# Minibinder design against a Rhizobium ParD family antitoxin

The target is a type II toxin-antitoxin system ParD family antitoxin from an unclassified Rhizobium.

Target sequence: MKVSIEKQWEDFVEKLVARGRYRSPEEVVTTGLSLVAQREARLKKLRDIIDASIATGGDVSDDELGAALAARIAGLKTQR

Starting binder: SRERLIRAIELVKKAFSSAKLSPKRRSLIRRLILFFLDNPDDVSDEDWLALAVFIANASSSESSSSSSESESEEARRGFLKAYEEVEAQQ

The predicted pose of the binder on its target:
């Protein structure tokens, strides 16, 4: 697949390479694609978490939740 | 790291305890926190940080602009914003 990009992005990529931040336009594009992939993976994870939370359906009081959070924190501090 | 995870969970605890949330939002956020607590292998310190930002954003927003939206759609949009804010702080 071939894509063309707007001139503003061509100028941006050229500026980044000229500054020495990136070795080549290809490096800029590859880095950008990696960031897009991370974002899409995060969006999928978010959808899965929300759907699972609704499906689980449980709830507790504010006090019970606060105690659960405090217990997790305390456990993490002492388990090593 | 374990220290980053501890701090992220502490931030969630503080944000929730100080939050001014409608009963509907408060219930949704409690369920999300419970899911995170029940599934430690599925969530990272960055996920906990995003949850803390989400809670803070939900409590600071007193607008009525989201009244007709489903709970899951509202939560998804708020969480996406929270992740973007966490990324910006890198």
């Amino acid at each position: 697949m071939k894509v063309s990009i707007e001139k503003q992005w061509e100028d941006f990529v050229e500026k980044l390479v000229a500054r020495g931040r990136y070795r080549s336009p290809e490096e800029v594009v590859t880095t950008g694609l990696s960031l897009v992939a991370q974002r899409e993976a995060r969006l999928k994870k978010l959808r899965d978490i929300i759907d699972a939370s609704i499906a689980t359906g449980g709830d507790v009081s504010d006090d019970e939740l606060g105690a659960a959070l405090a217990a997790r924190i305390a456990g993490l501090k002492t388990q090593r | 790291s374990r220290e980053r995870l501890i701090r992220a969970i502490e931030l969630v605890k503080k944000a929730f305890s100080s939050a001014k949330l409608s009963p509907k939002r408060r219930s949704l956020i409690r369920r999300l926190i419970l899911f995170f607590l029940d599934n430690p292998d599925d969530v990272s310190d960055e996920d906990w940080l995003a949850l803390a930002v989400f809670i803070a954003n939900a409590s600071s927003s007193e607008s009525s602009s989201s009244s007709s939206e489903s709970e899951s759609e509202e939560a998804r949009r708020g969480f996406l914003k929270a992740y973007e804010e966490v990324e910006a702080q890198q």

All structures and effects on binding here are computed predictions, not measurements.

## Binder helices 2 to 4 and the surface around target Ile49

Round 1 compares Arg26Met, Ser72Asp and Phe79Lys with the starting binder, and the computed outcome is negative for binding. Binder Arg26 forms a salt bridge with target Asp62, and Phe79 rests against target Leu46 and Ile50. None of the three new side chains keeps a steady contact, and the pose shifts. Losing both a charge pair and a hydrophobic anchor probably explains the result. The starting binder remains the incumbent.

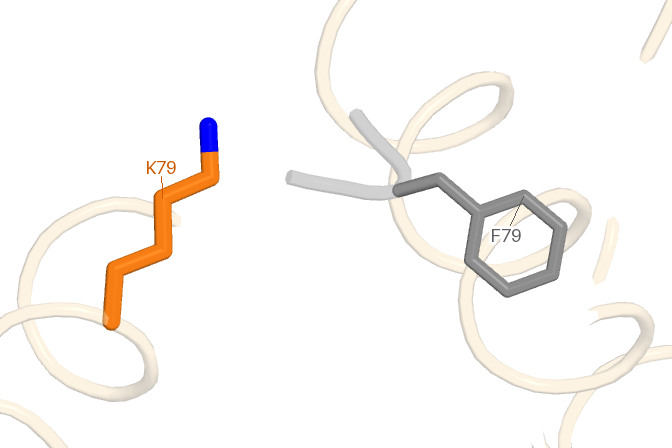
Phe79Lys, with the old binder overlaid on the new pose: the old side chain is gray, the new one orange, and no target residue (blue in close-ups) is near enough to draw. Throughout, dashed lines are the polar contacts of just the one model drawn; the text goes by what most predictions agree on, which may be fewer bonds.

With Arg31Lys, Phe35Tyr and Asp47Met in round 2, predicted binding improves. Met47 gives up the aspartate's salt bridge to target Lys45 but reaches target Leu46 and Ile49, a greasy patch suited to methionine. Tyr35 keeps the phenylalanine's place on target Ile49, Ala52 and Ser53, while Lys31 stays against the target loop. The added nonpolar contact may help, though no change is tested alone. All three carry forward.

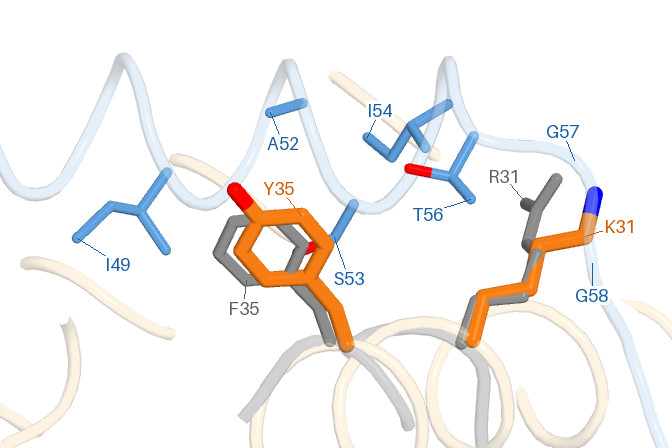
Phe35Tyr and Arg31Lys beside target Ile49, Ala52, Ser53 and Gly57.

In round 3, Glu10Trp, Lys13Ser, Lys31Met and Ser72Gly basically push predicted binding nowhere. Trp10 still lies on target Ile73 but cannot replace the salt bridge to target Lys77. Ser13 loses target Ala70, Met31 loses target Asp59, and Gly72 only grazes target Ile54. These contacts seem dispensable here, or are offset by small gains elsewhere. The incumbent stays.

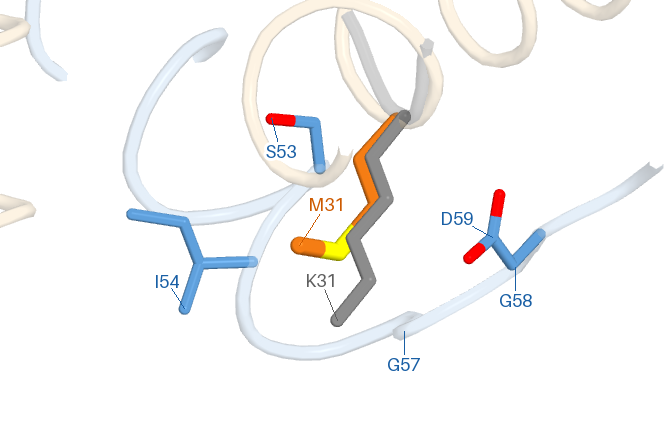
Lys31Met near target Gly57, Gly58 and Asp59.

Round 4 sets Glu10Asp, Tyr35Asp and Leu37Arg against the incumbent, and modelled binding is judged equivalent. The shorter Asp10 loses the bridge to target Lys77. Asp35 trades the ring's contacts with target Ile49 and Ala52 for a hydrogen bond to target Ser53, and Arg37 keeps target Ala68 but leaves Leu69 and Arg72. New polar contacts, including one from binder Lys31 to target Thr56, may compensate. Nothing is kept.

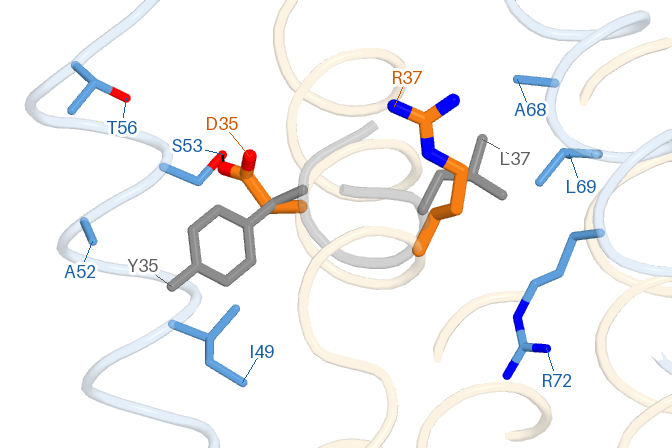
Tyr35Asp and Leu37Arg with target Ile49, Ser53, Ala68, Leu69 and Arg72.

The round 5 set, Leu34Ser, Met47Glu, Ser63Glu and Ser72Ala, is predicted to be binding-neutral. Glu47 restores a salt bridge to target Lys45 and still touches target Leu46, so it may do enough of methionine's job. Ser34 and Ala72 are small and only brush the target, and binder position 63 has no steady contact either way. The incumbent is unchanged.

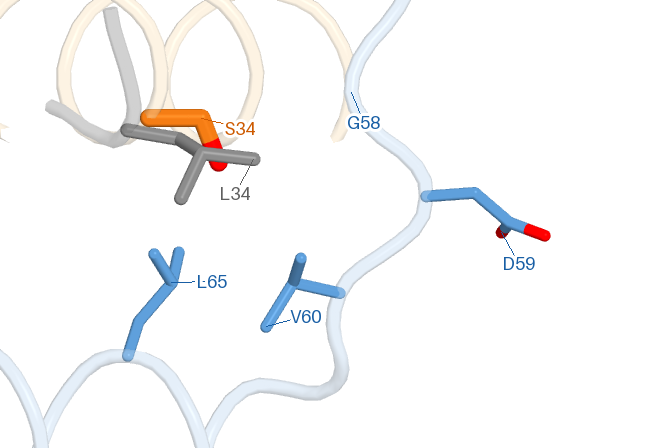
Leu34Ser next to target Gly58, Asp59, Val60 and Leu65.

Introduced into the incumbent in round 6, Phe36Met, Ala50Gly and Ser72Lys produce a predicted gain in binding. Their own contacts do not explain it: Met36 skims target Ile49 as phenylalanine does, Gly50 stays off the target, and Lys72 meets target Ile54 as serine does. A subtle resettling is possible, since binder Met47, Leu80 and Glu84 pick up target Lys45, Arg47 and Leu43, respectively. This variant becomes the incumbent.

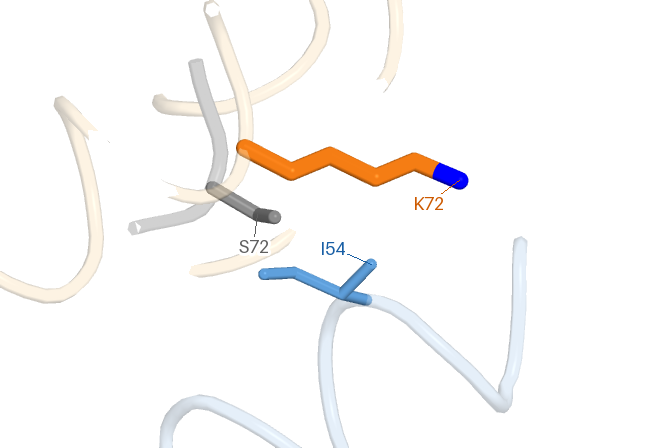
Ser72Lys beside target Ile54.

## Target Asp59, Asp62 and the loop around them

Round 7 brings Lys13Leu, Arg30Glu and Arg76Tyr, with a computed outcome that is negative for binding. Binder Arg30 bridges both target Asp59 and Asp62 and hydrogen-bonds to the backbone of target Val60. Glu30 loses those bonds and places a negative charge beside the two aspartates, the likeliest cause. Leu13 adds contact with target Gly66, and Tyr76 swaps a salt bridge to target Asp51 for a hydrogen bond. The incumbent stands.

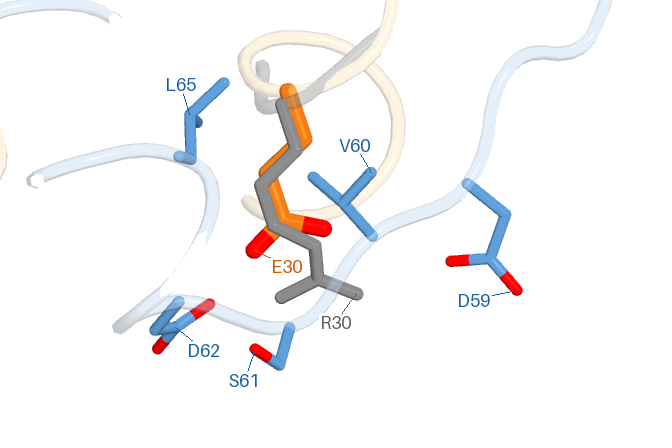
Arg30Glu among target Asp59, Val60, Asp62 and Leu65.

With Phe16Tyr, Arg30Asp and Leu80Phe in round 8, predicted binding weakens sharply. Asp30 likewise removes the arginine's network and sits close to the like charge of target Asp62. Tyr16 adds a hydrogen bond to that aspartate, while Phe80 leaves target Leu46 and Ile50 and picks up Leu43. Charge reversal is again the main suspect, though the other changes may deepen the loss. All are dropped.

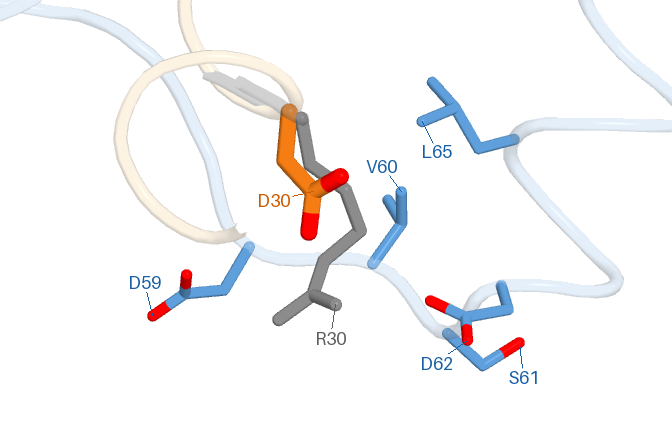
Arg30Asp facing target Asp59, Asp62 and Leu65.

In round 9, Arg26Lys, Lys31Arg, Ala75Leu and Glu87Leu push predicted binding upward. Lys31 by now only grazes the target loop, whereas the restored arginine hydrogen-bonds to the backbone of target Ile54 and Gly58, a role that suits its multiple donors. Leu75 reaches target Ile50, which alanine does not, and Lys26 preserves the bridge to target Asp62. Leu87 gives up salt bridges to target Arg39 and Arg42, a cost the other changes apparently cover. All four enter the incumbent.

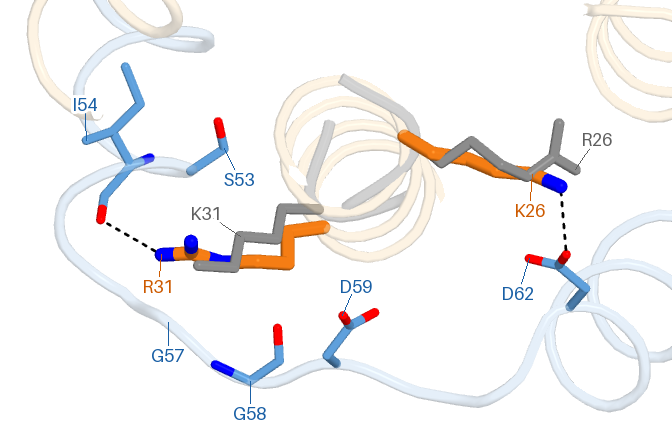
Lys31Arg and Arg26Lys with target Ile54, Gly58, Asp59 and Asp62.

## The binder's termini, target Arg39 to Leu46 and the target's tail

Round 10 tests Glu10Met, Tyr83Lys, Glu84Trp and Leu87Asp, and modelled binding is judged worse than the incumbent's. Binder Tyr83 lies across target Arg42, Leu43 and Leu46. Lys83 keeps only Leu46 and brings a positive charge near Arg42, probably a poor exchange. Trp84 rests on target Arg39 and Leu43, Asp87 hardly reaches the target, and Met10 loses the bridge to target Lys77. None is retained.

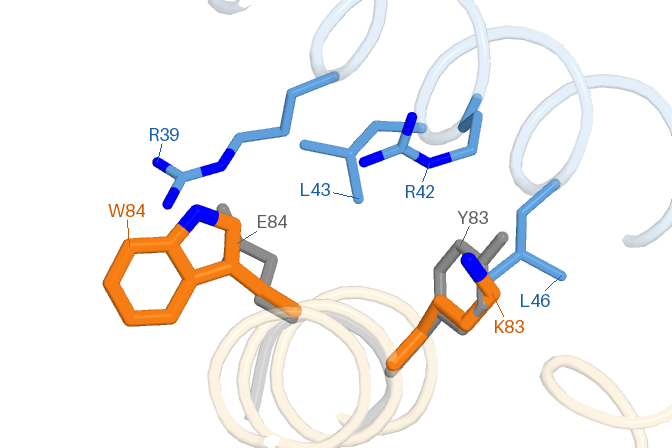
Tyr83Lys and Glu84Trp against target Arg39, Arg42, Leu43 and Leu46.

In round 11, Glu10Asp, Tyr83Met and Leu87Phe are a predicted loss for binding. Met83 brings no charge conflict, yet it only brushes target Leu46, suggesting that the broad tyrosine ring itself matters. Phe87 gains contact with target Arg42. Asp10 loses the bridge to target Lys77, but it also appears in the neutral round 4, so position 83 is the stronger suspect. The incumbent stays.

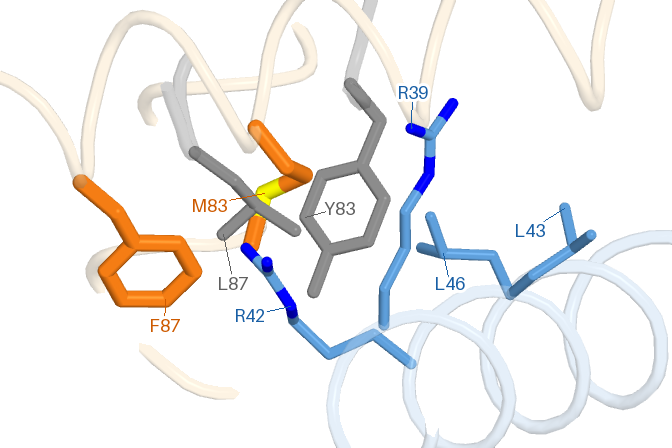
Tyr83Met and Leu87Phe near target Arg42, Leu43 and Leu46.

Introduced in round 12, Arg2Lys, Glu46Gln and Glu84Tyr produce no net change in predicted binding. Lys2 keeps a hydrogen bond to the backbone of target Gln79 but lets go of Arg80, and Gln46 loses a salt bridge to target Arg42. Tyr84 both hydrogen-bonds to and lies against target Arg39, which may balance those losses. The changes are not adopted.

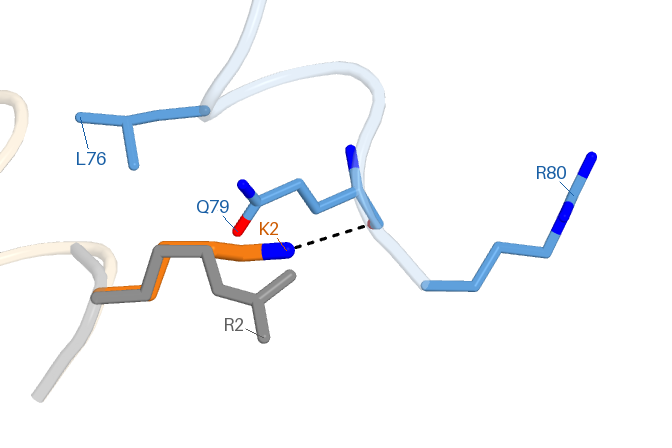
Arg2Lys beside target Leu76, Gln79 and Arg80.

For round 13, Met36Tyr, Glu84Leu and Leu87Met give a computed outcome that is strongly negative for binding. Tyr36 sits more firmly on target Ile49, Leu84 keeps target Leu43 but lacks the hydrogen bond to target Arg39, and Met87 makes no steady contact. Binder Arg30, Arg31 and Met47 each lose some packing too. These modest differences do not clearly account for so large a drop. The incumbent holds.

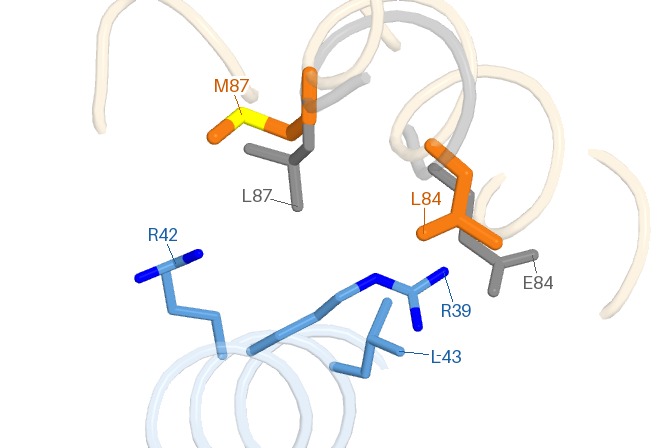
Glu84Leu and Leu87Met near target Arg39, Arg42 and Leu43.

## The target's Gly58 loop and the face around Ile50

With Arg30Gln, Arg31Lys, Met36Val and Leu80Ile in round 14, predicted binding weakens. Gln30 hydrogen-bonds to target Asp62 but cannot form either salt bridge, and Lys31 loses the arginine's bonds to the target backbone. Val36 still skims target Ile49, and Ile80 adds target Ile50. The thinner polar network is the probable cause, which suggests that merely avoiding repulsion at position 30 is insufficient. The set is discarded.

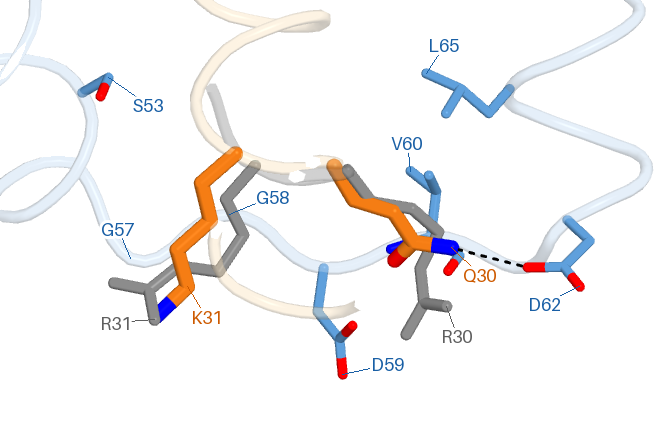
Arg30Gln and Arg31Lys with target Gly57, Gly58, Asp59 and Asp62.

In round 15, Leu5Val, Leu32Arg, Met36Leu and Leu75Lys drive predicted binding far downward. The variant has no reliable modelled pose, so its contacts cannot be read. In the incumbent, Leu5 touches target Leu76, Leu32 touches target Ser53 and Leu75 touches target Ile50. Putting two positive charges in place of packed leucines could disturb the interface or the binder's fold. The incumbent is kept.

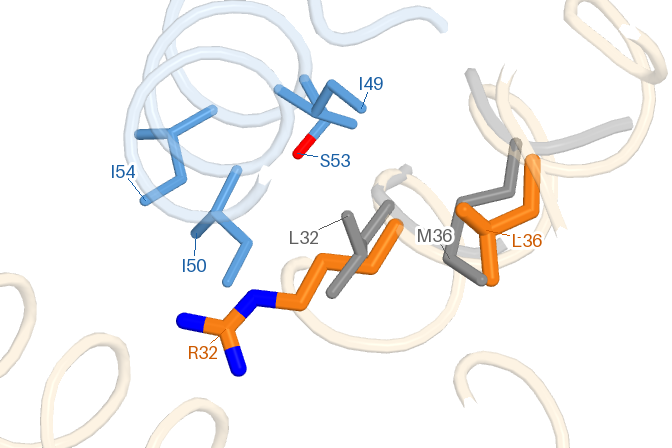
Leu32Arg and Met36Leu near target Ile49, Ile50, Ser53 and Ile54.

Round 16 compares Leu75Phe, Phe79Tyr and Leu80Phe with the incumbent, and modelled binding is judged worse. Phe75 keeps target Ile50, Tyr79 keeps target Leu46 and Ile50, and Phe80 adds Ile50 to the leucine's contacts. These contacts offer no explanation, though three larger neighbouring side chains might crowd one another. None carries forward.

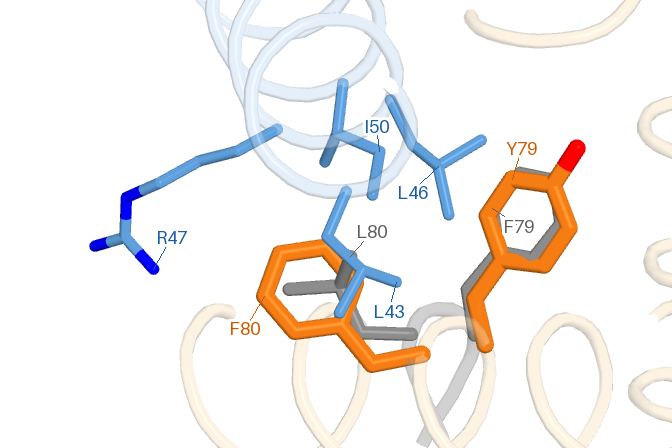
Leu80Phe and Phe79Tyr over target Leu43, Leu46, Arg47 and Ile50.

The round 17 changes, Leu5Phe, Arg31Ala and Tyr35Gln, are a predicted loss for binding. Ala31 cannot make the backbone hydrogen bonds to target Ile54 and Gly58. Gln35 loses target Ile49, and Phe5 sits more loosely on target Leu76 despite its size. Since round 4 tolerates losing the ring at position 35, the missing arginine or the bulkier residue at position 5 may matter more. The incumbent stays.

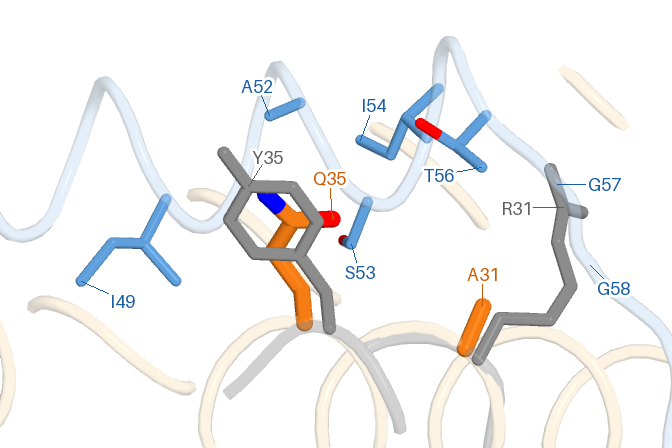
Tyr35Gln and Arg31Ala with target Ile49, Ala52, Ser53 and Gly57.

Introduced in round 18, Arg30Ile, Arg31His, Leu32Asn and Met47Asp produce a large predicted loss in binding. Ile30 retains only target Leu65 and has no polar group for the aspartates. His31 keeps one backbone bond, to target Gly58, and Asn32 still touches target Ser53. Asp47 bridges to target Lys45 but abandons Leu46 and Ile49. Polar and hydrophobic anchors go together, which probably explains the size of the drop. The set is rejected.

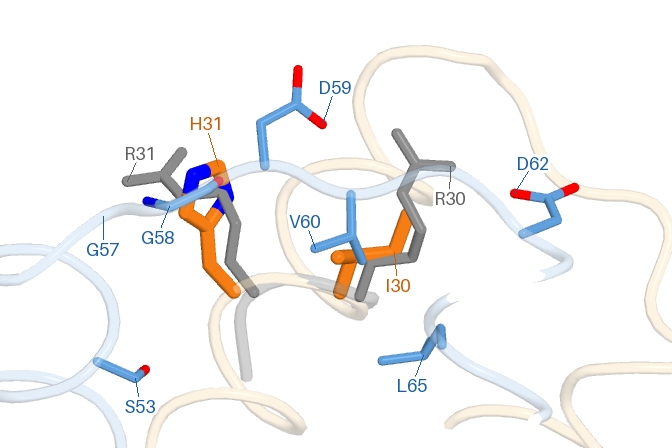
Arg31His and Arg30Ile beside target Gly58, Asp59, Asp62 and Leu65.

## The assembled interface

The best design is the incumbent from round 9, with a confidently modelled interface and far better predicted binding than the start. It carries Arg26Lys, Phe35Tyr, Phe36Met, Asp47Met, Ala50Gly, Ser72Lys, Ala75Leu and Glu87Leu, with position 31 back at arginine.

Final binder: SRERLIRAIELVKKAFSSAKLSPKRKSLIRRLILYMLDNPDDVSDEMWLGLAVFIANASSSESSSSSSESEKEELRRGFLKAYEEVLAQQ

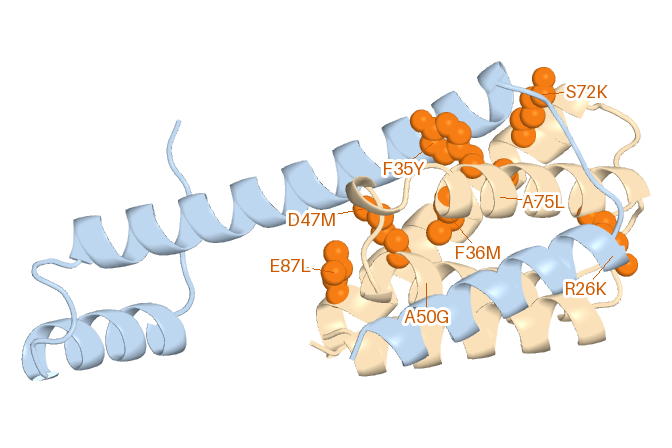
The final complex, with the target pale blue, the binder pale orange and side chains that differ from the start as orange spheres.

Every round combines changes, so preferences at single positions are inferences. The predictions most clearly favor positive charge facing target Asp59 and Asp62. Every variant that replaces binder Arg30 fares worse, whether the substitute is acidic, polar or hydrophobic. Lysine at binder position 26 supports this patch, and arginine at 31 can bond to the target loop's backbone.

Along target Leu43, Leu46, Ile49 and Ile50, the predictions favor nonpolar coverage from binder Met47, Leu75, Phe79, Leu80 and the ring of Tyr83. Further along, binder Leu5, Ile9, Ile33 and Trp48 cover target Leu65, Leu69, Ile73 and Leu76, though most of these binder residues are untested. Binder positions 10, 35 and 72 appear more forgiving.

The predictions argue against acids at binder position 30, lysine in place of the packed residues at 75, 79 or 83, and extra aromatic bulk across positions 75, 79 and 80.